Mutating an antibody Fv against a Bacillaceae recombinase family protein

The starting design is an antibody Fv whose loops sit against the C-terminal portion of the target sequence, which comes from a Bacillaceae recombinase family protein.

Target: MENQEIRAAIYCRTTANNYINLYDQQQKLKKYTNKMGITQIEIFQDMVNSQSFKNRPALNQLLQLTYEKQFDVVIIDSLSRISRYVKECEKICNELYKNNVTLIVHDLICGGSLYE

Starting design: VH: QVQLPESGPRLVKPSETLSLTCSVSGESISIESNAWTWIRQHPGKGLEWIGNIYASEKTYYSPSLKTRLTISIDTSKNQFYLRLNSATAADTAVYYCARLSLDFDKSTKRYHRDAVWGQGTTVTVSS VL: DIVMTQSPLSLPVTPGEPASISCRSSQSLSSVNGQYGLDWYLQKPGQSPQLLIYLGSNRASGVPDRFSGSGSGTYFTLKISRVEAEDVGVYYCMQSLTSPWTFGQGTKVEIK

A model of the two together, with the target as the first chain:
Amino acid sequence: MENQEIRAAIYCRTTANNYINLYDQQQKLKKYTNKMGITQIEIFQDMVNSQSFKNRPALNQLLQLTYEKQFDVVIIDSLSRISRYVKECEKICNELYKNNVTLIVHDLICGGSLYE
Amino acid sequence: QVQLPESGPRLVKPSETLSLTCSVSGESISIESNAWTWIRQHPGKGLEWIGNIYASEKTYYSPSLKTRLTISIDTSKNQFYLRLNSATAADTAVYYCARLSLDFDKSTKRYHRDAVWGQGTTVTVSS
Amino acid sequence: DIVMTQSPLSLPVTPGEPASISCRSSQSLSSVNGQYGLDWYLQKPGQSPQLLIYLGSNRASGVPDRFSGSGSGTYFTLKISRVEAEDVGVYYCMQSLTSPWTFGQGTKVEIK
């Protein structure tokens, strides 16, 4: 049986200088993609600090690439990685949906909570 | 076919611990995507979520109960458990265990939920 | 906590006619992939609850197509296009978006 290769983007975000959390996010999500048989993976990551807590260049790049049809799936551990504001999360989720990009929220599958 | 019988004492004295076991048959309790869940229903009332546990042992508790509540899992016995300390008459209810799955289906690219409930067991807290 | 409020609480129905039950959340339920963390259950007399609709609008396996779910944000609806006698019982909405998971109060559906 032949399956289409899924092009996946992993997005991670942490607070400034929390490299351990960023690494843990990456490893958790890579383990999940391995279980799913997803081999075409690109990682996008942001680190928020006091001077740039709204500056998310990797997220912005990822969203542009999804508009350009470069990915089939975006994988995050929780919606809080995208934004702490529910309205912004809804806007981004709707844009991904309109562009036929599937969002996988890993904590829903293994953690039971959409926002953590 | 998945079945979730609840078992444990049906009569509990006030101040004692309410303890229930859910025995899982028909699938492994180790499936990571399953929320192993306790729900109760007071006489003549609606449903109340108590809490859930995952095979990872990650737990979530109802805030109103969490100071008295422990949910645990034993993968070798394919069982999960409810302990509610310091029982009162207000804990009298039908107790259900349930398996609430949430999986991502790669072929449809959509989340799928399924639910299996036990038959429920009545626990009365009385002298 | 997200409070789920159902309306009506009692719904007498005539077989063959449509029925509608609403569920309102105290805060917006986010969607993922067009799916909302809002489920509908039916508890028939003397039975455990059974899943009817999951994630806003998806019918569970074996559920007749006369059942449909819709809604977004804070307002969700379960519709039965033509009620049958076996549809009696108490209907509950539940949100599983954030802990704690919360149920509506229930809607008792019974034949007139």

Numbering is sequential along each chain shown. In CDR-H3, heavy-chain F104 rests on target T102 and I104, while heavy-chain Y111 hydrogen-bonds to the backbone of target L103 and V105. CDR-H2 meets the target loop at G111 and G112, and CDR-L1 lies against target L103 and L114. All structures and outcomes here are computed, and none has been checked by experiment. Each mutant is made from and compared with the template, the best design so far.

What does heavy-chain L102A do?

Result: Computed binding goes down. Leucine rests on target L108, whereas alanine touches I109 instead, and heavy-chain K58 loses its salt bridge to target E116. A methyl group probably covers this hydrophobic patch less well.

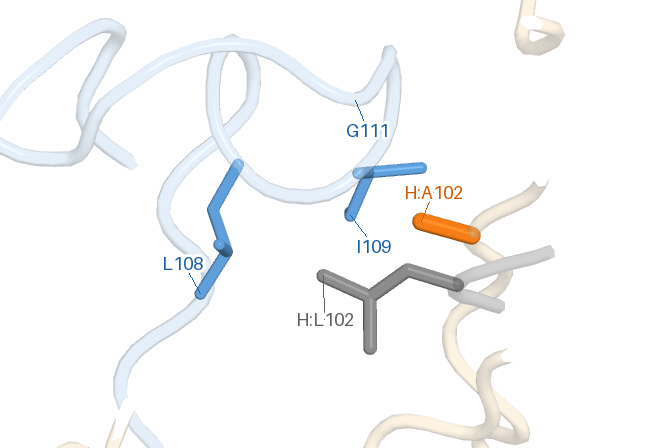
Heavy-chain L102A, old side chain gray and new orange, with target L108, I109 and G111 in blue. These views use one predicted model apiece and draw its polar contacts as dashes; a bond that most other predictions lack is treated as absent in the text.

How does heavy-chain K106P fare?

Result: Computed binding is about unchanged, and the template stays. Proline keeps contact with target M36 and trades I6 for N3. The hydrogen bond to the M36 backbone disappears, suggesting it is dispensable here.

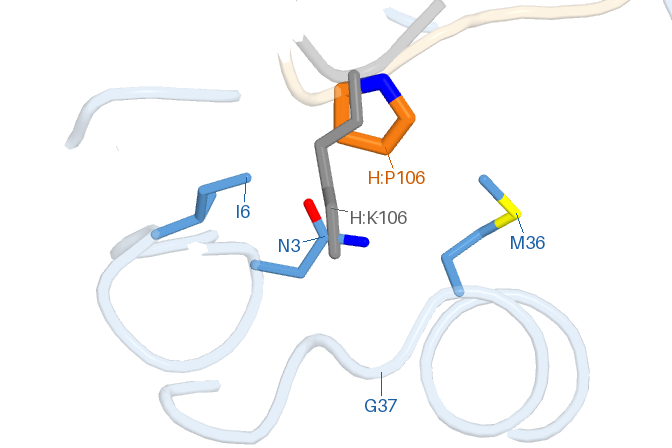
Heavy-chain K106P near target N3, I6, M36 and G37.

What follows from light-chain N33Q?

Result: The mutant far outperforms the template in silico and replaces it. Asparagine touches target T102 and L103, bonding to the L103 backbone. Glutamine keeps these contacts, adds hydrogen bonds to the backbone of target C93 and V101, and lies against C93 and Y97. Its extra methylene seems to bring more backbone within the amide's reach. Elsewhere, heavy-chain D103 gains a hydrogen bond to target Y32.

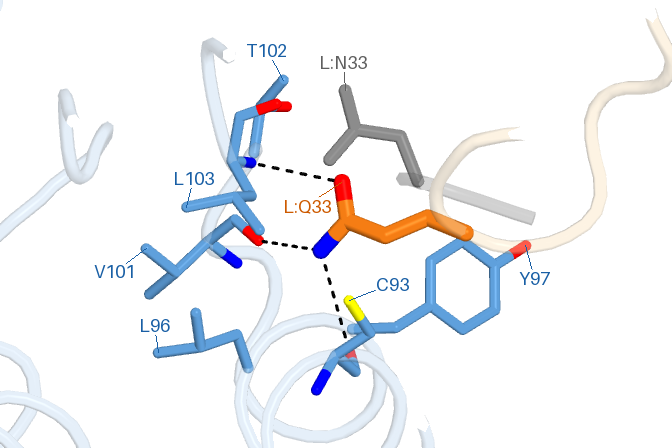
Light-chain N33Q among target C93, Y97, V101, T102 and L103.

Does heavy-chain S33T change anything?

Result: The calculation has no real preference, so serine stays. Threonine's added methyl turns a glancing contact with target I109 into a fuller one, but losses elsewhere, including the salt bridge from heavy-chain E32 to target K35, may offset this.

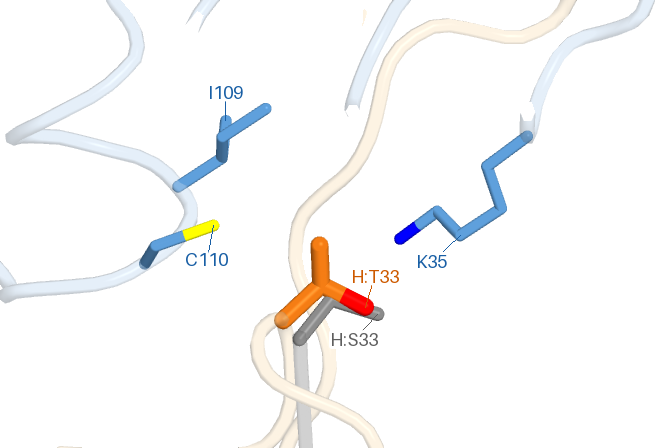
Heavy-chain S33T beside target K35, I109 and C110.

What about heavy-chain K58W and S107A together?

Result: The calculation strongly disfavors the pair. In the template, the lysine only grazes target C110 to G112, and the serine grazes target N3. The mutant cannot be placed reliably, and those faint contacts neither explain the drop nor single out a mutation.

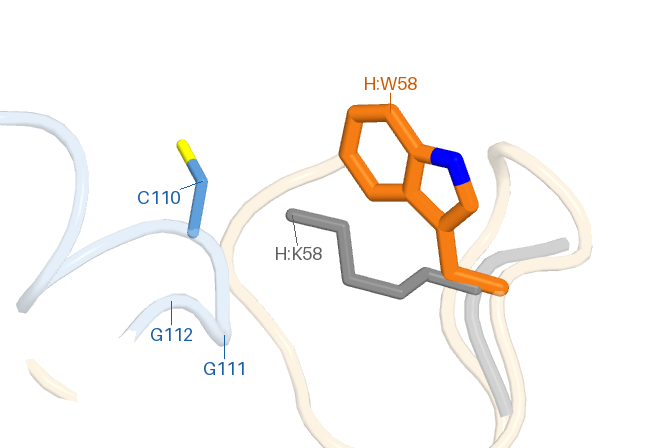
Heavy-chain K58W laid onto the template's pose, near target C110, G111 and G112.

How does heavy-chain L102M compare?

Result: Computed binding falls sharply. Methionine retains target L108 and adds I109, but heavy-chain D103 loses its bond to target Y32 and heavy-chain K109 leaves target I6. Leucine's branched shape may matter more than extra reach.

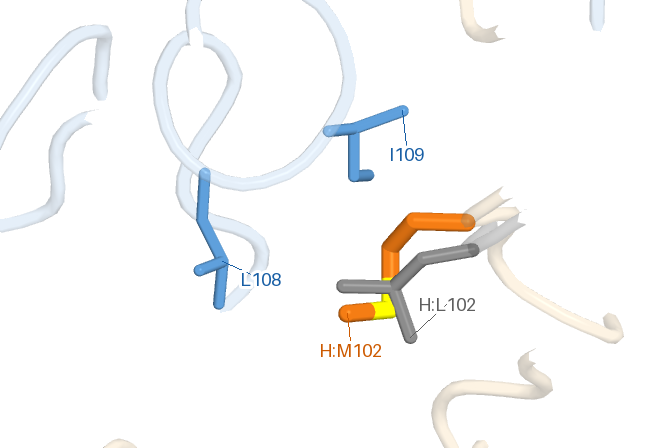
Heavy-chain L102M with target L108 and I109.

What happens with heavy-chain F104Q?

Result: It underperforms badly in silico. Phenylalanine covers target V73, T102 and I104, a largely nonpolar strand surface that a polar amide presumably suits poorly. The mutant's pose is too uncertain to assign new contacts.

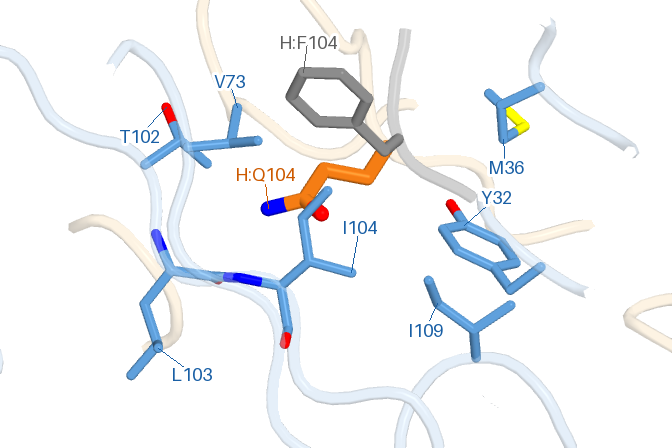
Heavy-chain F104Q laid onto the template's pose, near target V73, T102 and I104.

What is the effect of heavy-chain E32L?

Result: Computed binding drops steeply. Glutamate pairs with target K35 and touches C110. Leucine cannot form that salt bridge, a plausible cause, although no dependable pose emerges to show it.

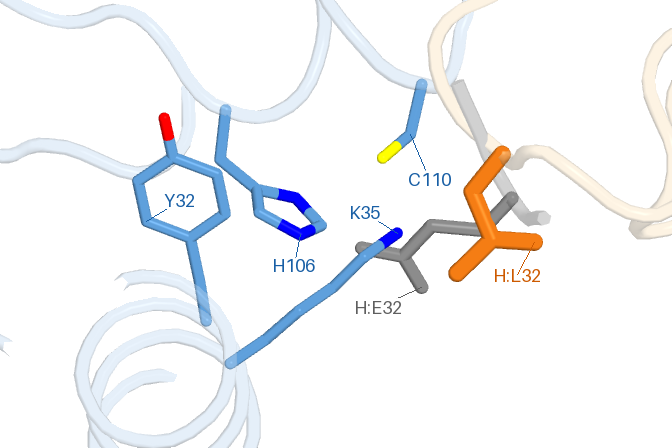
Heavy-chain E32L near target K35, H106 and C110.

Where does heavy-chain L102R lead?

Result: The calculation disfavors it. Arginine still touches target L108, while light-chain Q33 loses its packing against target C93. Alanine, methionine and arginine all trail leucine, suggesting a need for its particular shape, though the contacts do not explain why methionine costs more than arginine.

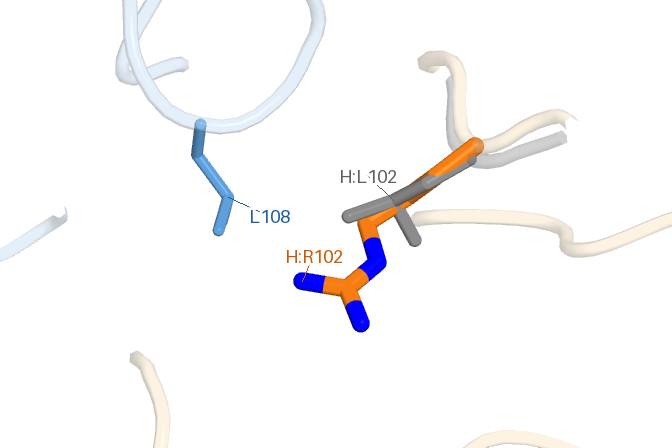
Heavy-chain L102R beside target L108.

How does the interface respond to heavy-chain Y111K?

Result: The mutant greatly underperforms in silico. Tyrosine bonds to the backbone of target L103 and V105 and leans on L108 and I109, while lysine contacts only I104. A flexible, charged chain apparently cannot replace a rigid ring tipped with a hydroxyl.

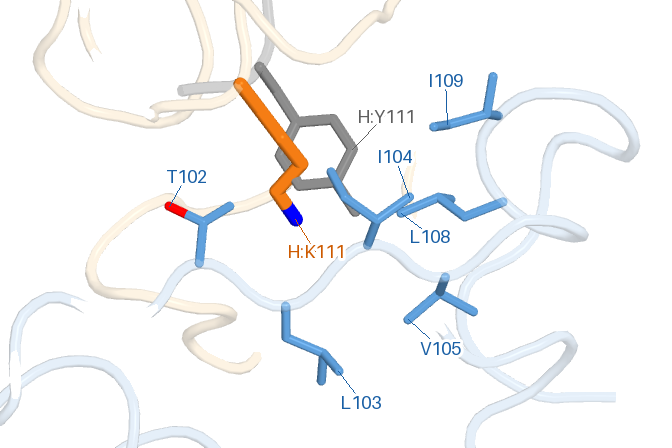
Heavy-chain Y111K with target L103, I104, V105, L108 and I109.

What does light-chain S31F bring?

Result: Computed binding goes down markedly. Phenylalanine settles against target L108 and L114, which serine only brushes. However, heavy-chain Y111 loses target L108 and light-chain Q33 loses its bond to target C93, so the ring may crowd existing contacts.

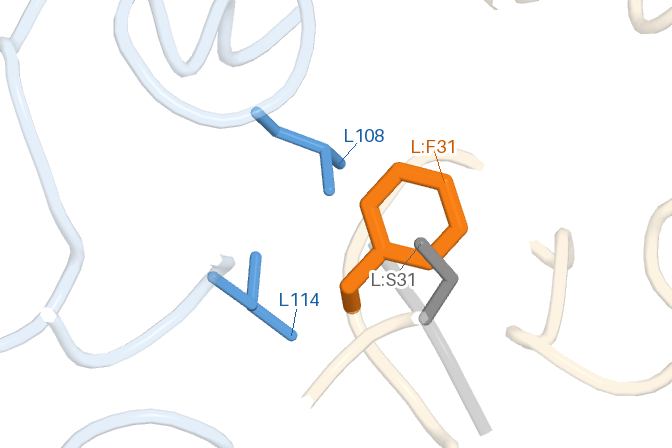
Light-chain S31F beside target L108 and L114.

How does heavy-chain F104W turn out?

Result: It is heavily disfavored by the calculation. Tryptophan keeps target V73, T102 and I104 and adds M36, but heavy-chain K106 loses its packing on that methionine and heavy-chain E32 loses its salt bridge. Taken with the glutamine mutant, this suggests that both size and polarity matter here.

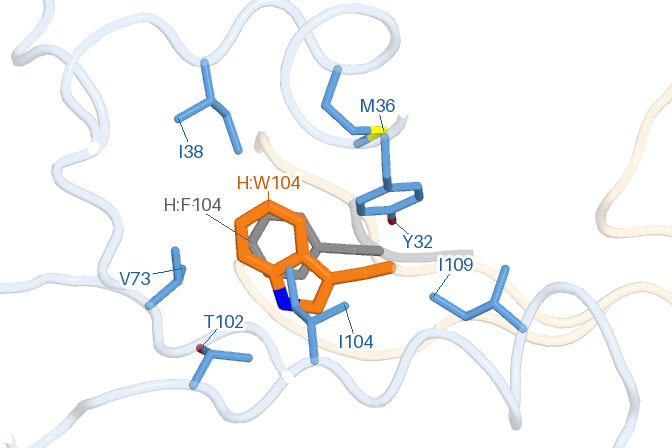
Heavy-chain F104W among target M36, V73, T102 and I104.

What do heavy-chain Y54R and K109R do together?

Result: They underperform by a wide margin in silico. Heavy-chain R54 gains a bond to the target C110 backbone but gives up tyrosine's contact with G111. Heavy-chain R109 touches target D72 and bonds to the N100 backbone, losing lysine's D72 salt bridge and its contacts with I6 and T102. Either mutation could be responsible.

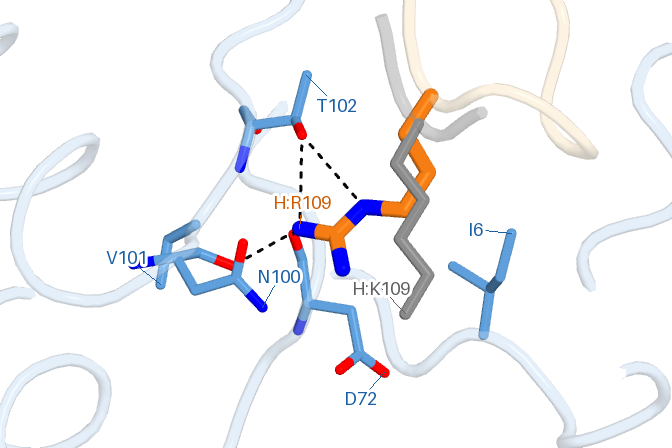
Heavy-chain K109R near target I6, D72, N100 and T102.

What about heavy-chain Y54W with light-chain L38V?

Result: Computed binding goes up, and both mutations enter the template. Tryptophan keeps tyrosine's contacts with target C110 and G111, extends to G112 and hydrogen-bonds to the I109 backbone. Heavy-chain S56 also gains a bond to the target C110 backbone. A broad ring plausibly suits the exposed backbone of glycines. Neither light-chain L38 nor V38 touches the target steadily, but the two mutations' effects cannot be separated.

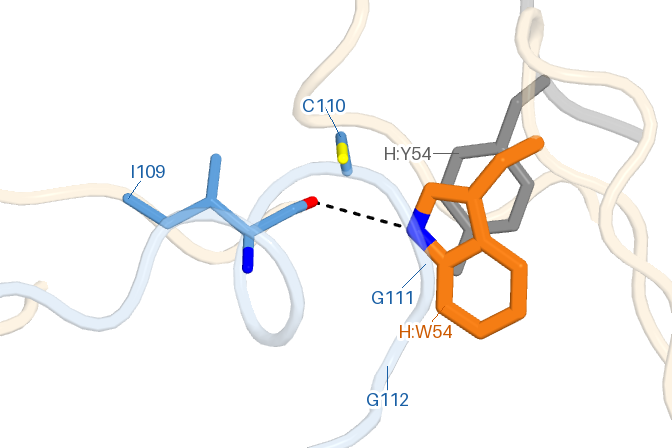
Heavy-chain Y54W with target I109, C110, G111 and G112.

How do heavy-chain S56G and Y111D fare?

Result: The calculation disfavors them strongly. They remove the side chains that bond to the target backbone at C110, L103 and V105, and no trustworthy pose is found. Aspartate's charge may be costly near target L108 and I109, though its share is unknown.

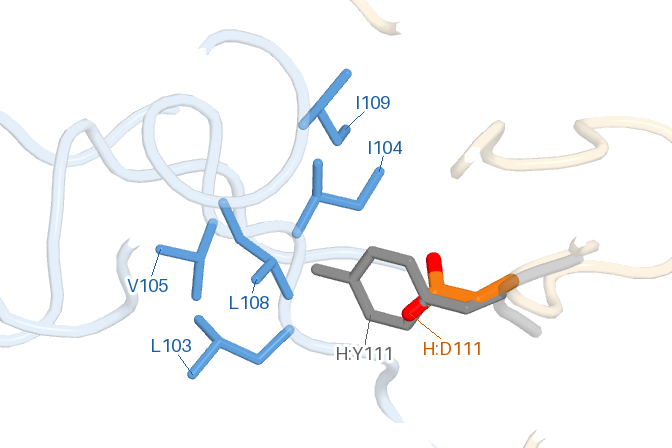
Heavy-chain Y111D laid onto the template's pose, near target L103, V105, L108 and I109.

What follows from heavy-chain D103G and Y111F?

Result: The mutant underperforms in silico. Glycine gives up aspartate's bond to target Y32 and its contact with I109. Phenylalanine rests on target T102, I104 and I109 but lacks tyrosine's backbone bonds. Either polar loss could contribute.

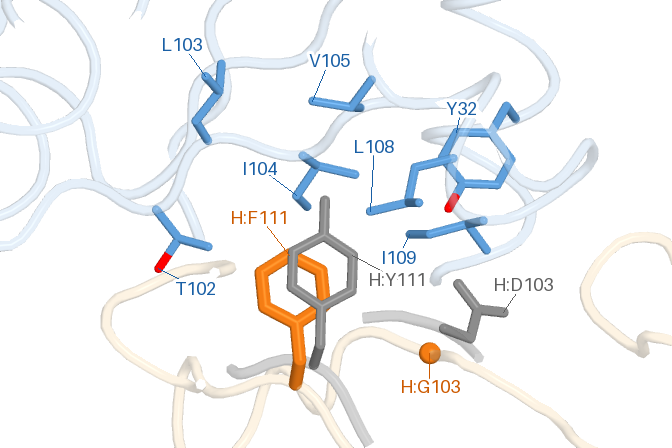
Heavy-chain D103G and Y111F with target Y32, T102, L103, I104, V105 and I109.

What happens with heavy-chain D103P and R110W?

Result: Computed binding falls a long way. Proline loses aspartate's contacts with target Y32 and I109, while tryptophan meets target T102 in place of arginine's faint contact with Y97. Heavy-chain E32 and S56 also lose hydrogen bonds, hinting at a wider shift that either mutation might cause.

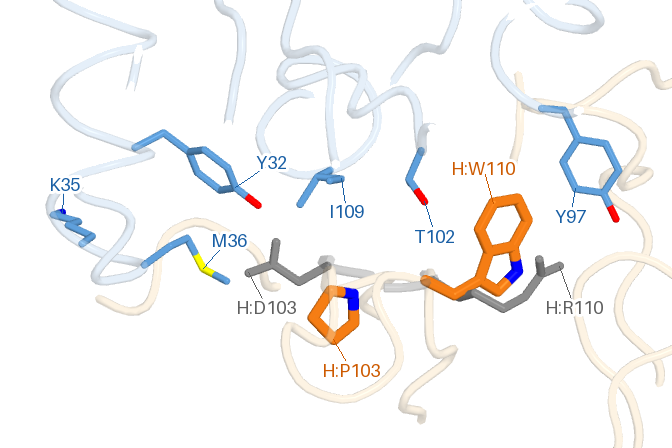
Heavy-chain D103P and R110W near target Y32, Y97, T102 and I109.

The best design carries heavy-chain Y54W with light-chain N33Q and L38V. It far outperforms the start in silico, and its interface is predicted with confidence.

Final design: VH: QVQLPESGPRLVKPSETLSLTCSVSGESISIESNAWTWIRQHPGKGLEWIGNIWASEKTYYSPSLKTRLTISIDTSKNQFYLRLNSATAADTAVYYCARLSLDFDKSTKRYHRDAVWGQGTTVTVSS VL: DIVMTQSPLSLPVTPGEPASISCRSSQSLSSVQGQYGVDWYLQKPGQSPQLLIYLGSNRASGVPDRFSGSGSGTYFTLKISRVEAEDVGVYYCMQSLTSPWTFGQGTKVEIK

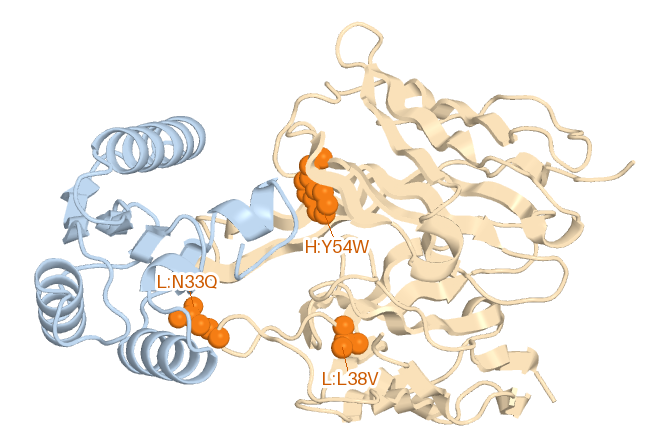
The final complex, target pale blue and binder pale orange, with side chains that differ from the start as orange spheres.

Against this target, the predictions favor side chains that hydrogen-bond to exposed backbone while packing beside it: light-chain Q33 at target C93, V101 and L103, heavy-chain Y111 at target L103 and V105, and heavy-chain W54, tested only alongside light-chain V38, at target I109 to G112. They also favor closely fitted hydrophobic residues, with heavy-chain F104 on the target's strands and heavy-chain L102 on target L108.

Around these, the predictions support keeping acidic heavy-chain E32 opposite target K35 and, less certainly, heavy-chain D103 and K109 opposite target Y32 and D72. They disfavor replacing the central aromatic rings with polar or charged chains, and adding bulk at heavy-chain 104 or light-chain 31, where new contacts come at the expense of existing ones.